A minibinder against the C-terminal domain of glutathione S-transferase A4

The surface this binder covers, on the C-terminal domain of human glutathione S-transferase A4, is a band of mostly nonpolar side chains spread over several helices. An acidic patch lies along one edge, and a tail rich in lysine and proline along another. The binder has 65 residues in three helices, with the second helix supplying most of the contact.

Target sequence: NLKERTLIDMYVEGTLDLLELLIMHPFLKPDDQQKEVVNMAQKAIIRYFPVFEKILRGHGQSFLVGNQLSLADVILLQTILALEEKIPNILSAFPFLQEYTVKLSNIPTIKRFLEPGSKKKPPP

Starting binder sequence: PKPLRRLLAADGQTSEADYQRIAPRVRAHVDWHFQRVYVLAKDSDEGLSEAEVRAAFDRLFDRLV

The predicted pose of the binder on its target:
């Protein structure tokens, strides 16, 4: 479905803008790292999460696009998990994203990957 | 300028040697996120391929470095 592919591509590119900040964070000077955590949180809460929250609330489905897991979902899930490691309460204002994250994390293959014994630390 | 160049310039590290020292570490971080997304994706939907995930992260790396 071309409409669904277009939405997937848009949500992927939007989410990657946020993931970029997470990737560059360890390379900032120590004094700037804490300021960047605040910047990440502000961008996530003000610019990105409200859009995804509205999408999920608006259609009532378990996935961002259509009724199947797509690249948009897995990239958003990875981005949320990485943000939560730095900012545990970042989803506190977004109940549909909270439920969404729980539902995705309980998909059997994802649940298995997320088990504590299978986690890997990011590179130095 | 791309984010890595901008970050290095702000630190006064404008040489090609500084860039070549740090760029592989940025690649390693991009690759780490790629691997996690790919693992999450590979058994979830027949429409998700390693090539599609890799292309997204190659674009991300090119934007950063």
């Amino acid at each position: 479905n071309l409409k669904e592919r277009t939405l997937i591509d848009m949500y992927v590119e939007g989410t990657l803008d946020l993931l970029e900040l997470l990737i560059m964070h360890p390379f900032l000077k120590p004094d700037d790292q804490q300021k960047e955590v605040v910047n990440m949180a502000q961008k996530a809460i003000i610019r990105y999460f409200p859009v995804f929250e509205k999408i999920l609330r608006g259609h009532g489905q378990s996935f961002l696009v259509g009724n199947q897991l797509s690249l948009a979902d897995v990239i958003l899930l990875q981005t949320i998990l990485a943000l939560e490691e730095k900012i545990p309460n970042i989803l506190s204002a977004f109940p549909f994203l909270q439920e969404y994250t729980v539902k995705l994390s309980n998909i059997p293959t994802i649940k298995r990957f997320l088990e504590p014994g299978s986690k890997k630390k990011p590179p130095p | 300028p791309k984010p890595l160049r901008r970050l290095l310039a702000a630190d006064g590290q404008t040489s090609e040697a500084d860039y070549q020292r740090i760029a592989p570490r940025v690649r390693a971080h991009v690759d780490w996120h790629f691997q996690r997304v790919y693992v999450l994706a590979k058994d979830s939907d027949e429409g998700l391929s390693e090539a599609e995930v890799r292309a997204a992260f190659d674009r991300l790396f090119d934007r950063l470095v």

Structures and outcomes alike are computed rather than measured, and reflect how a structure prediction model rates each variant's interface. Each step is made on the running best and compared with it.

1. H33F/R36Q/L40M/L64M leaves the modelled interaction about as strong as before. Binder positions 33 and 36 lose their hydrogen bonds to the target's Gln78, although both new side chains rest against it. The methionines keep the contacts of the leucines they replace, so packing may compensate for the lost bonds. The starting design remains the running best.

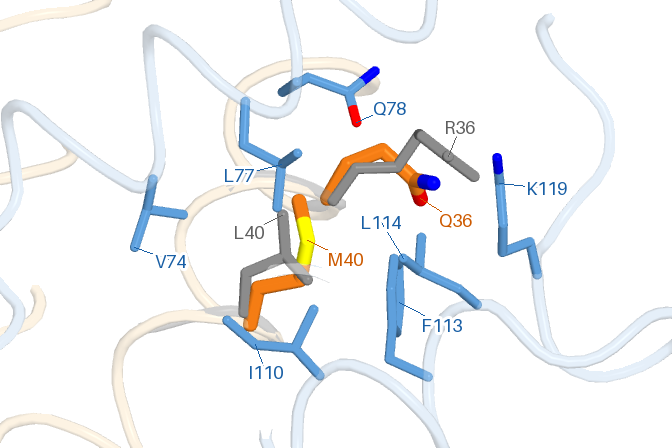
L40M and R36Q, with old side chains in gray and new ones in orange, among blue target residues including Val74, Gln78 and Phe113. The close-ups each come from a single predicted structure, whose polar contacts are dashed; some don't hold up in repeat predictions, and the text doesn't count them.

2. I22E/L48I is predicted to stabilize the complex slightly. In the binder's second helix, Glu22 only grazes the target's Phe27, against which isoleucine had packed. The binder's loop residue Ile48 meets target Ser70 and Leu71 as leucine did. These contacts do not explain the gain, though binder Arg25 acquires a hydrogen bond to the backbone of target Pro124. Both changes are carried forward.

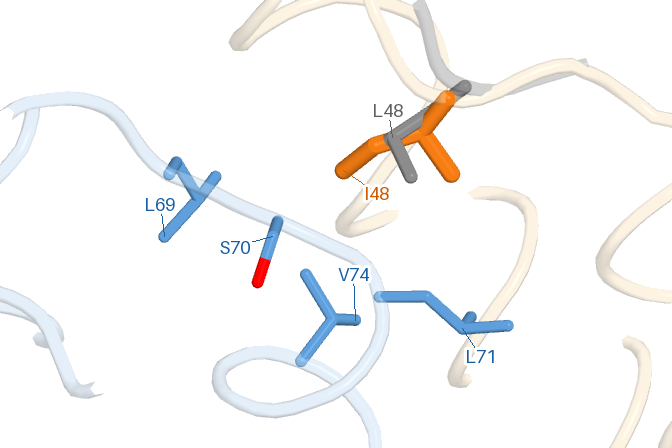
L48I beside the target's Leu69, Ser70, Leu71 and Val74.

3. H29Q/D45S makes little difference to the predicted affinity. Binder Gln29 keeps contact with target Phe27, but gives up histidine's packing against Pro26 and Pro123 and its bond to Pro124. In the binder's loop, Ser45 bonds to the backbone of target Leu69, where aspartate had no lasting partner. Loss and gain may cancel, and neither change is kept.

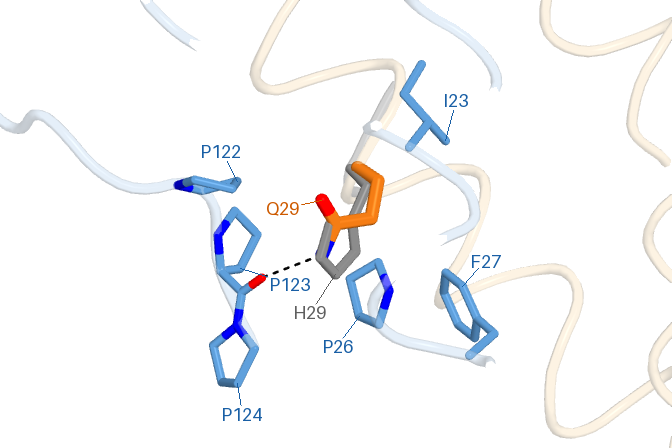
H29Q near the target's Ile23, Pro26, Phe27 and Pro123.

4. With W32Y/V39G, the modelled interaction gets stronger. Binder Tyr32 lies along the target's Lys121, Pro122 and Pro123 as tryptophan did, but without the bond to the Lys121 backbone. Binder Gly39 nearly loses valine's contact with target Phe113, while the neighboring Leu40 now reaches target Leu77 and Gln78. Removing bulk may let the helix settle differently, though this step cannot separate the two changes. The pair enters the running best.

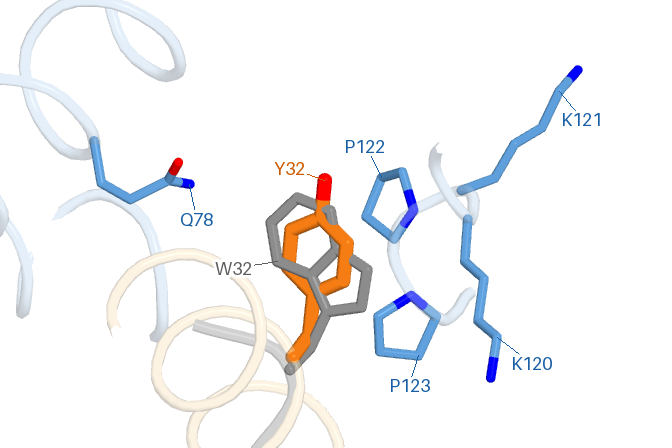
W32Y against the target's tail, from Lys120 to Pro123.

5. Y32W/Q35E is neither favored nor disfavored by the calculation. Binder Trp32 adds hydrogen bonds to the backbone of target Lys120 and Lys121, and binder position 35 remains at the fringe of target Phe113. Either aromatic ring seems to suit the tail, which suggests, without proving, that the previous gain owed more to position 39. The running best is unchanged.

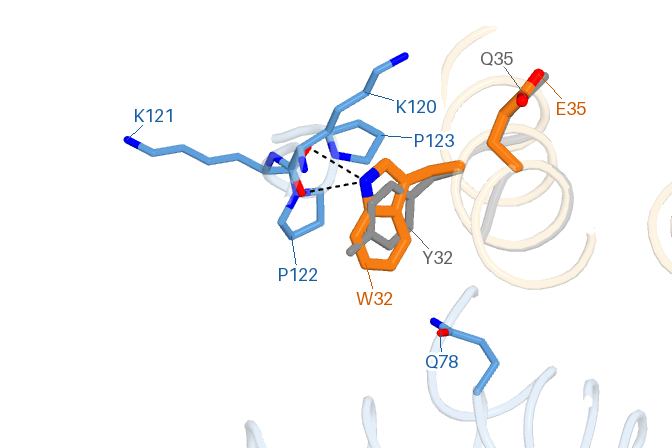
Y32W and Q35E with the target's Gln78 and Lys120 to Pro123.

6. R36V/E46L is expected to reduce affinity. Binder Arg36 had bonded to target Gln78 and leaned on Phe113. Valine does neither, although it still touches Gln78 and removes a positive charge near target Lys119. In the binder's loop, Leu46 adds target Ser70 to an existing contact with Leu69. A short, branched side chain may fit poorly at helical position 36, but either change could be responsible, and both are dropped.

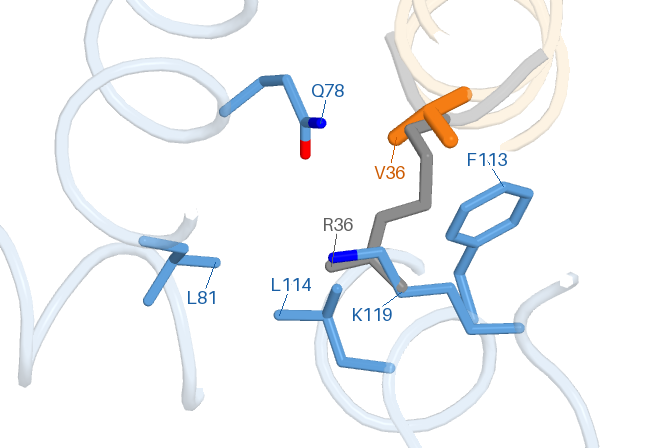
R36V among the target's Gln78, Phe113 and Lys119.

7. R36Q/G39S leaves the predicted stability essentially level. Binder Gln36 lacks the bond to target Gln78 but packs against both that residue and Phe113, which binder Ser39 also touches. Position 36 thus appears to need neither the charge nor that bond, and valine's shape becomes a likelier explanation for step 6. Neither change is adopted.

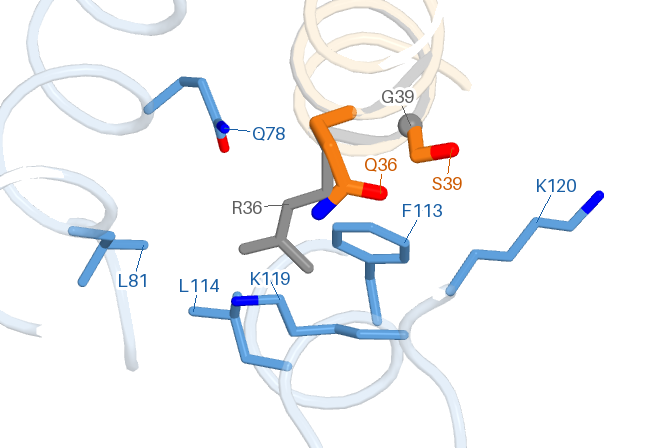
R36Q and G39S near the target's Gln78, Phe113 and Lys119.

8. E22I/L64R is predicted to destabilize the complex greatly. Binder position 22 hardly meets target Phe27 with either residue. In the third helix, binder Arg64 forms salt bridges with target Asp17 and Glu20 but loses leucine's contact with Met24. The binder's first helix also loses contacts with target Met24, Leu28 and Lys29. Since E22I only reverses part of a slight gain, L64R is the likelier cause, perhaps because pairing its charge draws the binder away from nonpolar packing. The variant is set aside.

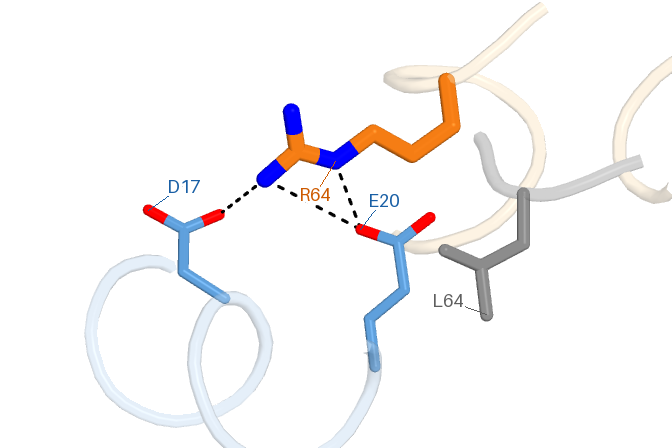
L64R by the target's Asp17 and Glu20, with the old binder laid onto the new pose.

9. H29Y/V37A is expected to bind about as well as the running best. Binder Tyr29 preserves histidine's packing against target Pro26, Phe27 and Pro123, and bonds to the tail's backbone. Binder Ala37 retains target Gln78 but no longer reaches Val74 or Ile75. The lost packing carries no evident net cost, and the running best stands.

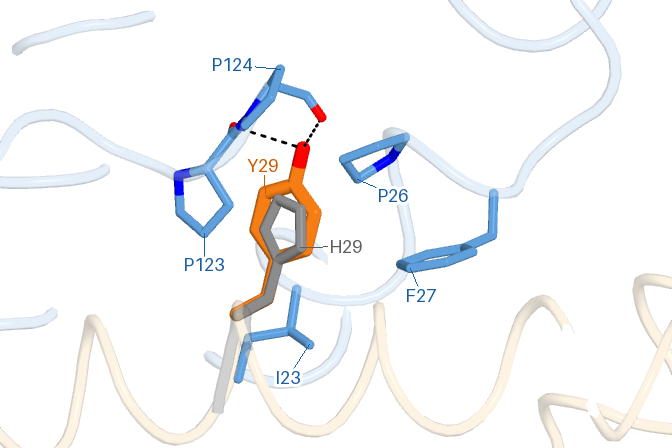
H29Y with the target's Pro26, Phe27, Pro123 and Pro124.

10. After H29W/L40V, the modelled interaction is much the same. Binder Trp29 stays against target Pro26 and Phe27, moves along the tail to Lys121 and Pro122, and loses the bond to Pro124. Binder Val40 exchanges target Leu77 and Gln78 for Thr109 and Ile110. Both sites seem to accept a different size of broadly similar side chain. Neither change is retained.

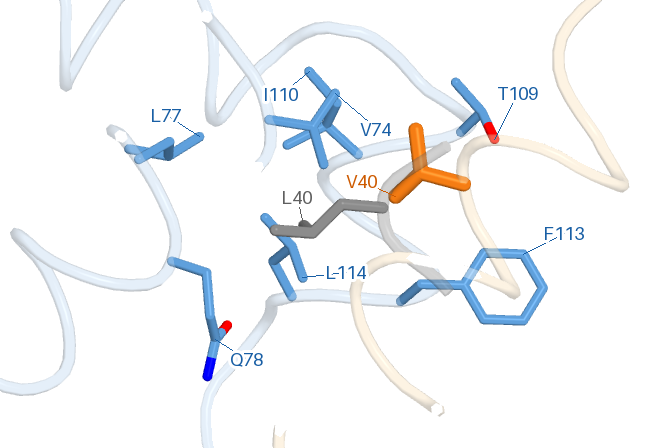
L40V among the target's Val74, Thr109, Ile110, Phe113 and Leu114.

11. L7A/D11L/Y32W/D45A is slightly favored by the calculation. In the binder's first helix, Ala7 largely withdraws from target Met24 and Leu28, while Leu11 takes over aspartate's contact with target Lys29. Binder Trp32 adds packing against target Lys120 and a bond to the Lys121 backbone, and binder Ala45 finds a contact with target Leu69. The added packing may outweigh the loss, but no single change can be credited. All four are carried forward.

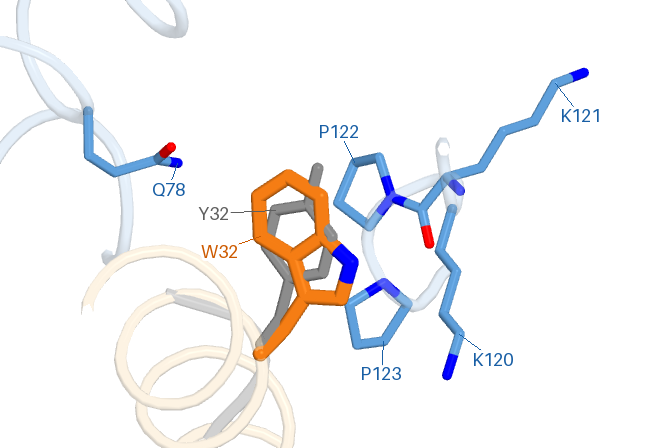
Y32W alongside the target's Lys120, Lys121, Pro122 and Pro123.

12. V37A/S44T has no clear effect on predicted affinity. Binder Ala37 again loses target Val74 and Ile75, though binder Phe57 now meets the latter. In the loop, binder Thr44 keeps serine's bond to target Thr109 and adds contacts with Leu69 and Ile107. Packing appears to be redistributed without net benefit, and the changes are not kept.

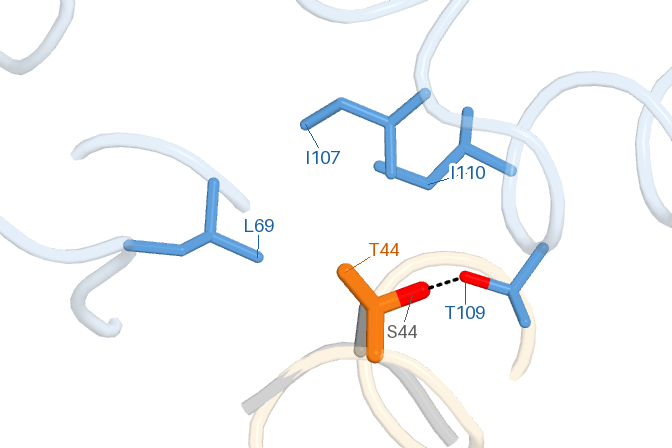
S44T near the target's Leu69, Ile107, Thr109 and Ile110.

13. L11K/V37A is predicted neither to stabilize nor to destabilize the complex appreciably. Binder Lys11 remains against target Lys29 and bonds to the backbone of Phe27, while binder Ala37 only brushes target Val74 and Gln78. Alanine at 37 has now been neutral with three different partners, suggesting that valine's packing is dispensable. The running best stays as it is.

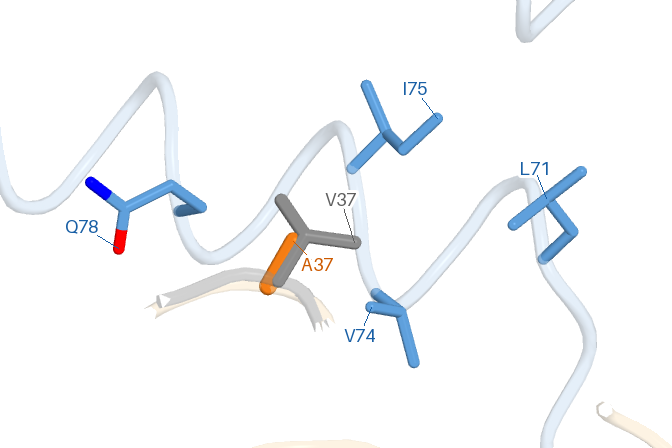
V37A facing the target's Leu71, Val74, Ile75 and Gln78.

14. The L4W/H33Y/L40T/R63L variant is expected to be a far weaker binder. Binder Arg63 had formed salt bridges with target Glu13, Asp17 and Glu20, whereas leucine makes no persistent contact. Binder Thr40 bonds to target Gln78 but loses Leu77, Phe113 and Leu114. Binder Tyr33 lacks histidine's bond to Gln78, and binder Trp4 adds contact with target Phe27. Lost charge pairing and a polar group in a nonpolar pocket are plausible causes, though neither is isolated. All four changes are discarded.

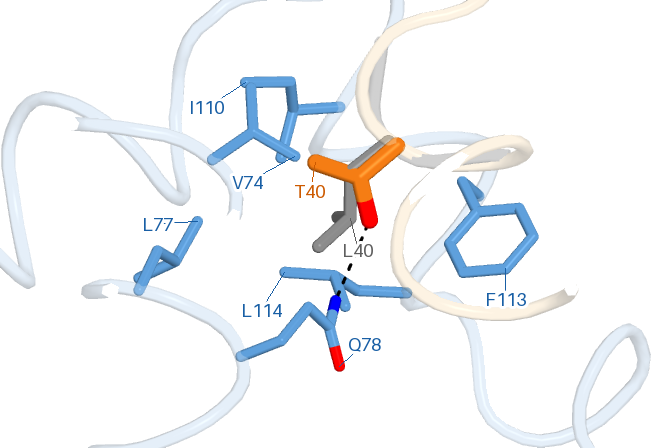
L40T among the target's Val74, Leu77, Gln78, Ile110 and Phe113.

The best design overall comes from step 11. It differs from the start by L7A/D11L/I22E/V39G/D45A/L48I and is expected to be a much stronger binder.

Final binder sequence: PKPLRRALAALGQTSEADYQREAPRVRAHVDWHFQRVYGLAKDSAEGISEAEVRAAFDRLFDRLV

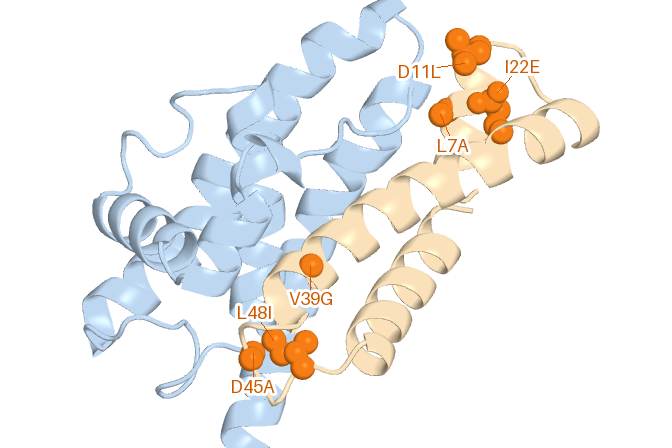
The final complex, with the target in pale blue, the binder in pale orange and side chains that differ from the start as orange spheres.

The predictions favor a binder whose second helix presents rings at 29 and 32 to the target's proline-rich tail, with histidine, tyrosine or tryptophan at 29 and either of the last two at 32. Around target Gln78, they accept histidine or phenylalanine at binder position 33 and arginine or glutamine at 36. They favor a small residue at 39 beside a nonpolar one at 40, which fills the pocket between target Val74 and Phe113, while 37 can be valine or alanine. On the third helix, the preferred designs pair Arg63 with the acidic patch and set leucine or methionine at 64 against target Met24. The changes to avoid, each seen only in combination with others, are valine at 36, threonine at 40, leucine at 63 and arginine at 64.